# Mutating a nanobody against an NlpC/P60 domain-containing protein

Target, an NlpC/P60 domain-containing protein: MWGGTQDNGFDCSGLIQYAYGQHGIRLPRMSRDQAHAGAEVTPVADALRPGDILLFSARPGAGVTHVGLYVGELKFIHSSNRGVKLSRLDPADPEGAYWLDRWVGARRVIP

Starting nanobody, numbered sequentially along its chain: DVQLVESGGGLVQPGGSLRLSCAASESTFFRGITAWYRQGPGEQRELVAVINRNGRPYYADSVKGRFTISRDNAKNMVYLLMSNLRPEDTAVYYCNRQGLPPWGQGTQVTVSS

The two are predicted to dock like this:
């Protein structure tokens, strides 16, 4: 089904492609290609809008290894090995600090 | 937990230059996204420059070509080199991670006409 998760068949880039497909927008299948979709958004919290694609890198220099879909209020959805998950970009949240450390960029497909 | 200390501000004439420095209490703090913001009198805080985890910079249109953000991981420092300063650059400058609390006290830059 979808690569990257064993239970629900979604991976992070497949989730993004599916979500935008519901709105009639075709995106590349692979996360590395999604990293270049649309317009570049400055990766700070106050520049984000719902629908922006968040780009993450597992370690410095690794390139984009994970993507998520920003839904507002410092929250994003993405695919994990346990399915689709809602996570936060909030340093007060323990998981949020993890994602903030790995955040490298953002893309905006819908102007 | 992390304390941010901005320094290097001062009074400068139009056309002048200043280098702002940002220190953090934790040695790995600046390996992620770091930003410079500024707040002029009676204004909301606005983004000036960002350096991402991989060293890629971003700049507000009002400062492109005049300001340079950089990072020295060995010294755990982030810098903002400001050149060709204008009166509208007068503000308190803050370094910050991703535009999220907490904020430091900032450093005052005054460009007098």
């Amino acid at each position: 089904m979808w690569g990257g998760t064993q239970d629900n068949g979604f991976d992070c880039s497949g989730l993004i492609q599916y979500a935008y497909g519901q709105h009639g927008i075709r995106l590349p299948r692979m996360s590395r290609d999604q990293a270049h979709a649309g317009a570049e958004v400055t990766p700070v919290a106050d520049a984000l809008r719902p629908g922006d694609i968040l780009l993450f890198s597992a370690r410095p220099g690794a390139g984009v290894t994970h993507v998520g879909l920003y839904v507002g209020e410092l929250k994003f959805i993405h695919s994990s090995n346990r399915g689709v998950k809602l996570s936060r970009l909030d340093p007060a949240d323990p998981e949020g600090a993890y994602w903030l450390d790995r955040w490298v960029g953002a893309r905006r497909v819908i102007p | 937990d992390v304390q941010l200390v901005e320094s290097g501000g001062g009074l400068v004439q139009p056309g002048g230059s200043l280098r702002l420095s940002c220190a953090a209490s934790e040695s790995t703090f600046f390996r992620g996204i770091t930003a410079w913001y500024r707040q002029g009198p009676g204004e909301q805080r606005e983004l000036v420059a960002v350096i991402n985890r991989n060293g890629r910079p971003y700049y507000a249109d009002s400062v492109k070509g005049r300001f340079t953000i950089s990072r020295d991981n060995a010294k755990n420092m982030v810098y903002l080199l400001m050149s060709n300063l204008r009166p509208e650059d007068t503000a308190v400058y803050y370094c910050n991670r991703q535009g999220l609390p907490p904020w430091g006290q900032g450093t005052q830059v005054t460009v007098s006409s």

All structures and effects here are computed predictions, and none has been measured in a laboratory.

## CDR3 and CDR1 near target residues 100 to 103

What does Q to D at position 98 do? This CDR3 glutamine makes a backbone-to-backbone hydrogen bond with target A45, bonds to the backbone of target L100, and rests against target L100 and W103.

Result: Predicted binding is essentially unchanged, so the starting design remains the template, the best design so far. Aspartate keeps the A45 bond and still touches target L100. The lost L100 hydrogen bond and W103 contact seem to matter little.

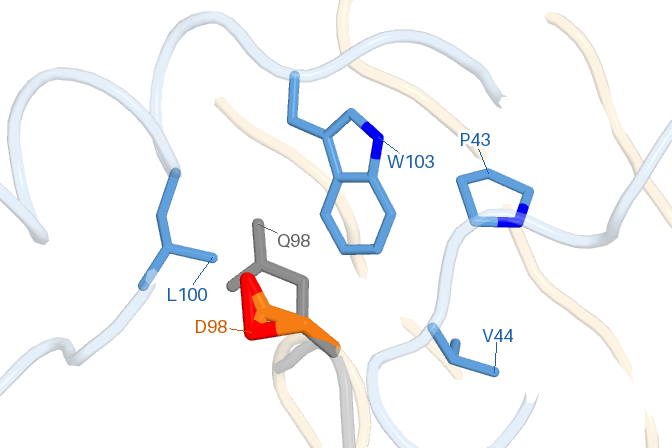
Q to D at position 98 beside target P43, V44, L100 and W103, with the old side chain gray, the new one orange and target residues blue. In every panel, a dashed line is a polar contact in that particular model; some don't hold up in repeat predictions, and the text doesn't count them.

How does I to K at position 33 fare? The isoleucine, in CDR1, lies against target P43 and W103.

Result: The mutant is predicted to bind far worse. Lysine reaches both residues and adds a hydrogen bond to the W103 backbone, but binder V50 loses target V44. Placing a charge against two nonpolar rings probably costs more than one hydrogen bond repays.

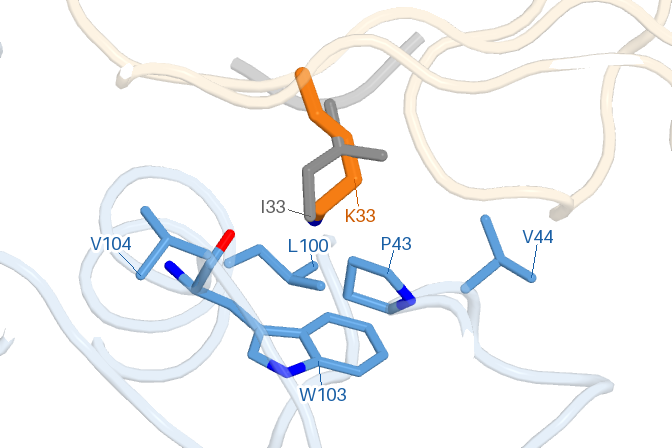
I to K at position 33, with target P43, W103 and V104.

What about R to K at position 97, where the CDR3 arginine forms a salt bridge with target D101?

Result: The predicted effect is neutral, and the template stands. Lysine makes the same salt bridge, suggesting that either positive side chain serves here.

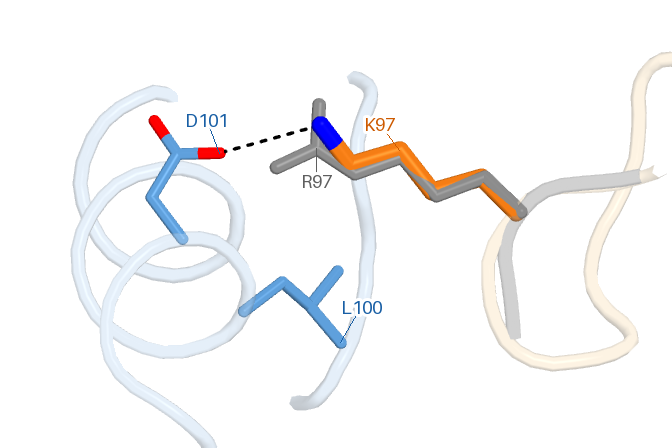
R to K at position 97, near target L100 and D101.

## CDR2 along target residues 40 to 44

What follows from R to Q at position 56? This arginine pairs with the negative charge of target E40.

Result: The mutation is predicted to weaken binding and is dropped. Glutamine hardly reaches E40, and binder R53 loses its bond to the backbone of target S57. A shorter, uncharged side chain cannot form the salt bridge, which is the likely cost.

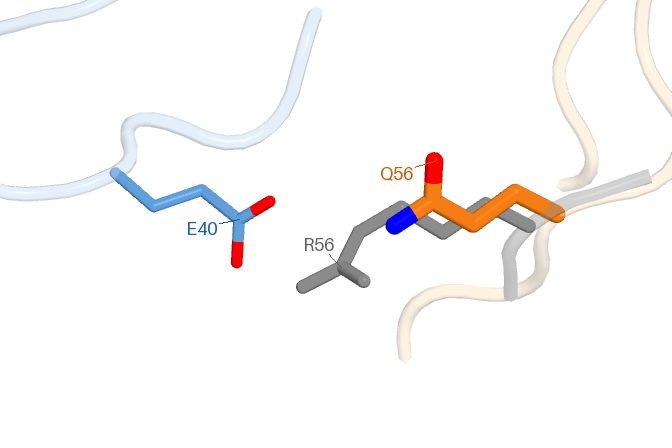
R to Q at position 56, opposite target E40.

How does Y to H at position 58 compare? The tyrosine hydrogen-bonds to target E40 and lies across E40, T42 and P43.

Result: The predicted effect is negative. Histidine holds on to E40 but no longer covers T42 or P43, and binder V50 parts from target V44. In this template, the smaller ring apparently leaves the loop less well covered.

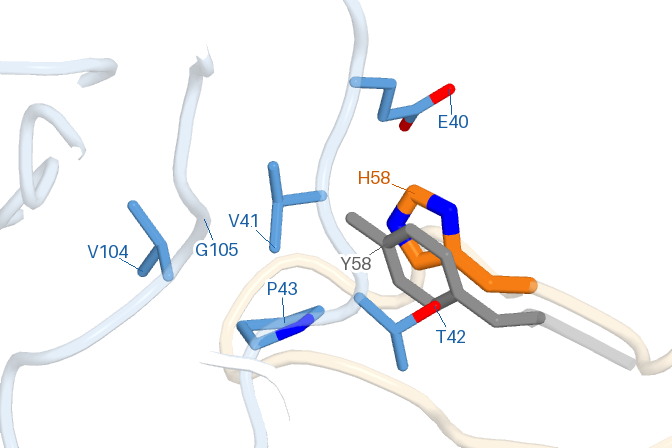
Y to H at position 58, alongside target E40, T42 and P43.

What happens with V to I at position 50, where the valine sits against target T42 and V44?

Result: This mutant is predicted to bind worse. Isoleucine touches target P43 instead of either original partner, and binder Y58 loses target T42. One extra carbon may be enough to disturb a close fit.

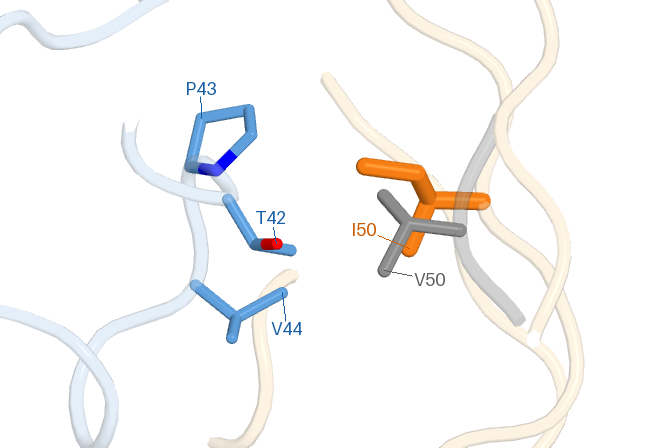
V to I at position 50, facing target T42, P43 and V44.

## Around target D101 and V44

What does Q to R at position 98 bring? The template's glutamine still bonds to the backbones of target A45 and L100 and touches target L100 and W103.

Result: The mutation is predicted to strengthen binding, and this mutant becomes the template. Arginine keeps the A45 backbone bond and touches target L100, just as aspartate did. It gains no new partner, so the contacts do not explain the improvement.

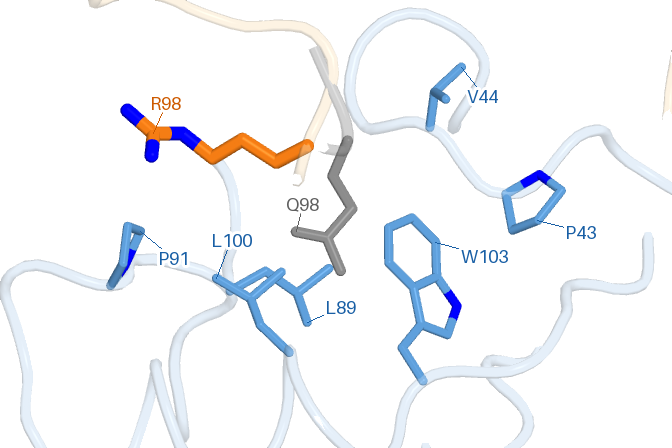
Q to R at position 98, among target V44, P91, L100 and W103.

And G to R at position 32? This CDR1 glycine only grazes target L100 and D101.

Result: The predicted effect is strongly negative. The new arginine presses against D101 and forms a salt bridge with it, while binder R97 loses its own bridge to that residue. One charge pair thus replaces another, and the added bulk may crowd a spot suited to glycine.

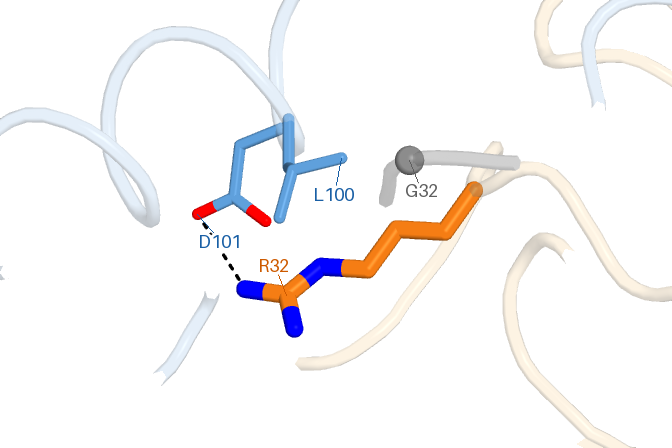
G to R at position 32, next to target L100 and D101.

How does V to L at position 50 turn out? The valine's partners are target T42 and V44.

Result: Binding is predicted to weaken sharply. Leucine touches T42 and P43 but misses V44, and the binder's framework residue Y37 loses its hydrogen bond to target D46. Both larger side chains give up V44, which suggests that size matters here as well as hydrophobicity.

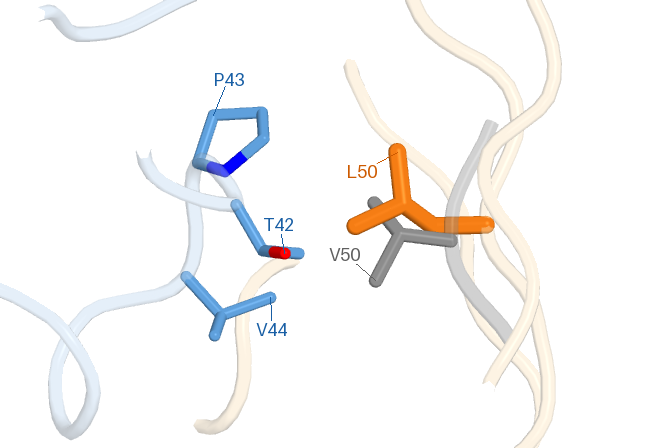
V to L at position 50, with target T42, P43 and V44.

What comes of F to W at position 30, a CDR1 residue with no lasting contact with the target?

Result: The mutant is predicted to bind better and takes over as the template. Tryptophan has no stable target contact either. Elsewhere, binder R53 gains a hydrogen bond to target S57 and no longer sits close to the like charge of target R102, while binder N54 comes to touch target V104. The benefit may be indirect, through the way the loops settle.

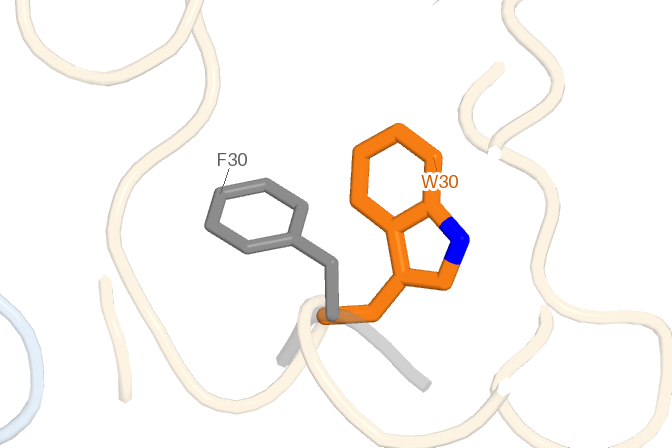
F to W at position 30, with the old binder laid onto the new pose and no target residue near enough to draw.

## The CDR2 tip and CDR3

What is the effect of R to H at position 53? The arginine bonds to the backbones of target S57, A58 and D101 and to the S57 side chain. It also lies against target R59, P60, R102 and V104.

Result: Predicted binding is much weaker. Histidine retains only V104, and binder N52 and N54 lose their bonds to the backbones of target V104 and G61. In this template, the disturbance appears to spread across the tip of CDR2.

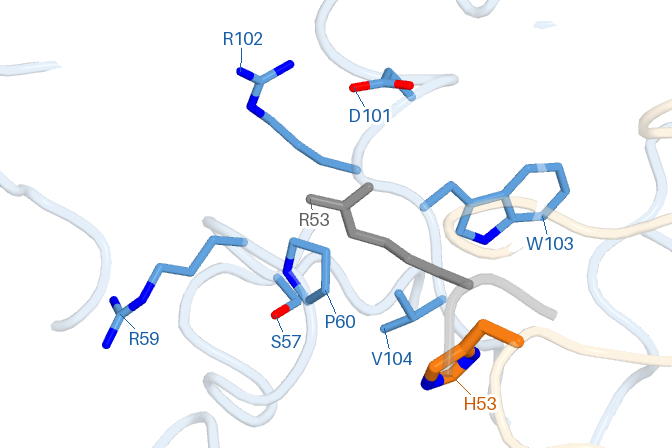
R to H at position 53, surrounded by target S57, R59, P60, R102 and V104.

What about R to N at position 98? In the current template, this arginine has the backbone bond to target A45, touches target L100 and W103, and forms a salt bridge with target D101.

Result: The mutant is predicted to bind about as well, and the template stays. Asparagine keeps only the A45 bond and the contact with target L100, so this salt bridge looks dispensable.

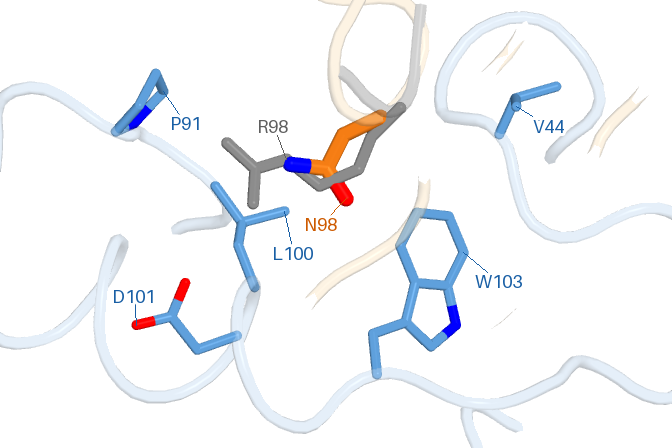
R to N at position 98, near target L100, D101 and W103.

How does R to K at position 53 fare? Here the arginine spans target S57 to P60 on one side and target D101, R102 and V104 on the other.

Result: The mutation is predicted to weaken binding greatly. Lysine keeps the charge and most contacts, although it loses the bonds to the A58 backbone and the S57 side chain, and binder N54 leaves target V104. Positive charge alone seems insufficient, but these modest losses do not readily explain so large a drop.

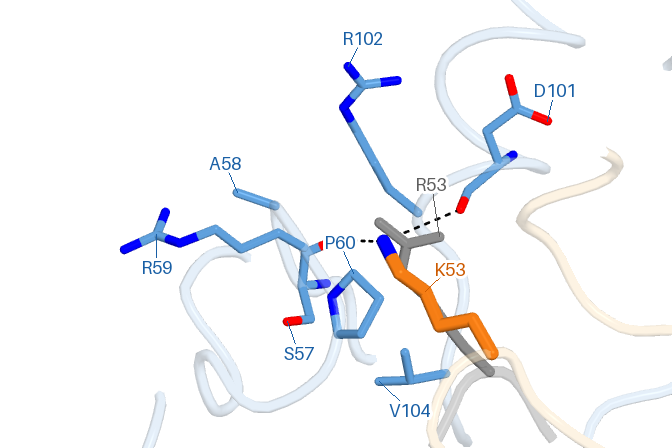
R to K at position 53, with target S57, A58, R59, P60, D101 and R102.

What does R to A at position 98 do? It removes a side chain that touches target L100 and W103 and pairs with target D101, on a residue whose backbone bonds to target A45.

Result: The predicted effect is positive, making this mutant the template. Alanine keeps the A45 bond and the W103 contact, and binder W30 now rests on target L100 and D101. Binder R53 gives up its bonds to the target's S57 side chain and A58 backbone, and binder N54 leaves target V104. The small side chain plausibly makes room for the tryptophan.

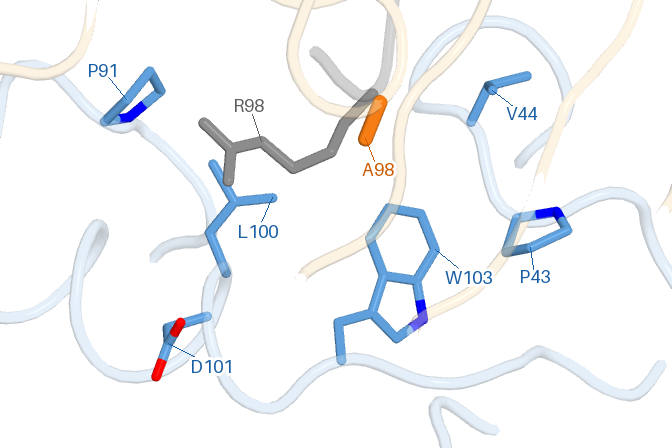
R to A at position 98, beside target L100, D101 and W103.

## CDR2 and CDR3 against the target's loops

How does Y to H at position 58 behave with binder W30 and A98 in place? The tyrosine still hydrogen-bonds to target E40 and covers E40, T42 and P43.

Result: No clear change in binding is predicted, and tyrosine is retained. Histidine loses the hydrogen bond but stays against all three residues, while binder V50 gains target P43. Together with the earlier histidine mutant, this suggests that covering the loop matters more than bonding to E40.

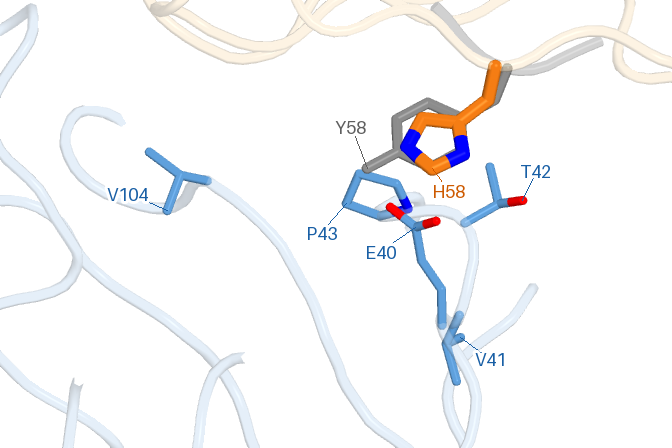
Y to H at position 58, along target E40, V41, T42 and P43.

What follows from L to I at position 100 of the binder? This CDR3 leucine nestles against target A45, L74, P91 and L100.

Result: The predicted effect is negligible, so leucine stays. Isoleucine trades target A45 for L89 and keeps the other partners. This hydrophobic patch seems to accept either shape.

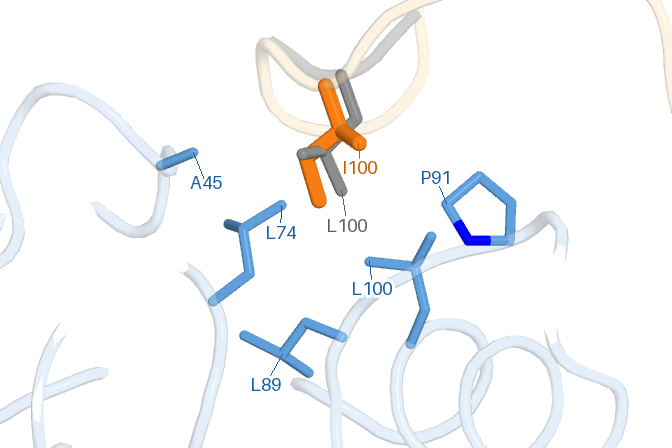
L to I at binder position 100, among target A45, L74, L89, P91 and L100.

What happens with R to Q at position 53? In this template, the arginine bonds to the backbone of target S57 and touches target R59, P60 and V104.

Result: Predicted binding is about level, and the template is kept. Glutamine touches only V104, like the histidine that fared so poorly, so its contacts do not explain the difference. Arginine has fewer partners in this template and may contribute less, but glutamine was not tried in the earlier one.

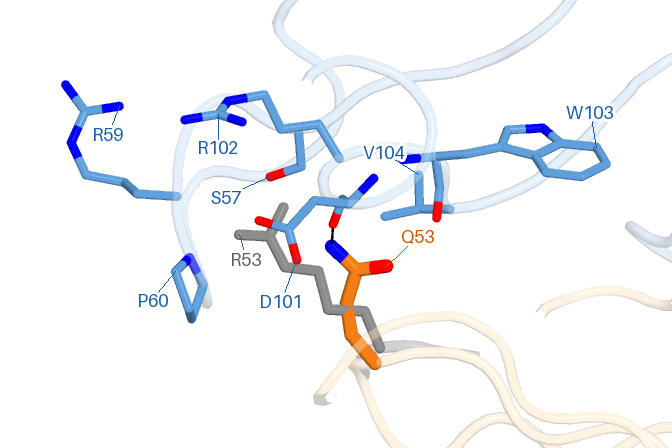
R to Q at position 53, near target S57, R59, P60 and V104.

## What the target wants from a binder

The best design carries F to W at position 30 and Q to A at position 98, the latter reached by way of arginine. It is predicted to bind far better than the starting nanobody, with a confidently modelled interface.

Its sequence is: DVQLVESGGGLVQPGGSLRLSCAASESTFWRGITAWYRQGPGEQRELVAVINRNGRPYYADSVKGRFTISRDNAKNMVYLLMSNLRPEDTAVYYCNRAGLPPWGQGTQVTVSS

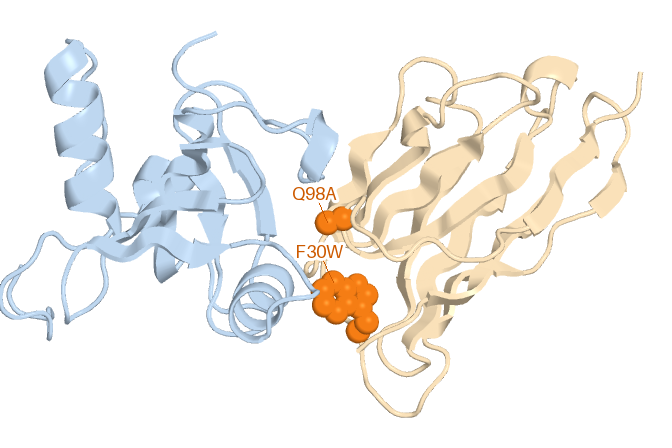
The whole final complex, with the target pale blue, the binder pale orange and the side chains that differ from the start as orange spheres.

The predictions favor a close, largely nonpolar fit over target T42, P43, V44 and W103. That means isoleucine at binder position 33, valine at 50 and a ring at 58, where tyrosine is more dependable than histidine. Leucine or isoleucine at binder position 100 suits the patch around target L74 and P91. Tryptophan at 30 goes well with alanine at 98, where every residue tried keeps the backbone bond to target A45.

Among polar contacts, the predictions favor arginine at binder position 56 for target E40, and accept arginine or lysine at 97 near target D101. Arginine is the safest choice at 53, although glutamine matches it in the final template. Binder Y37, L47 and N52 contact target D46, V44 and V104, respectively, but were never varied.

The changes to avoid, by these predictions, are lysine at binder position 33, arginine at 32, larger side chains at 50, glutamine at 56, and histidine or lysine at 53. Every mutant that separates binder position 50 from target V44 is predicted to bind worse, even when it gains a hydrogen bond elsewhere.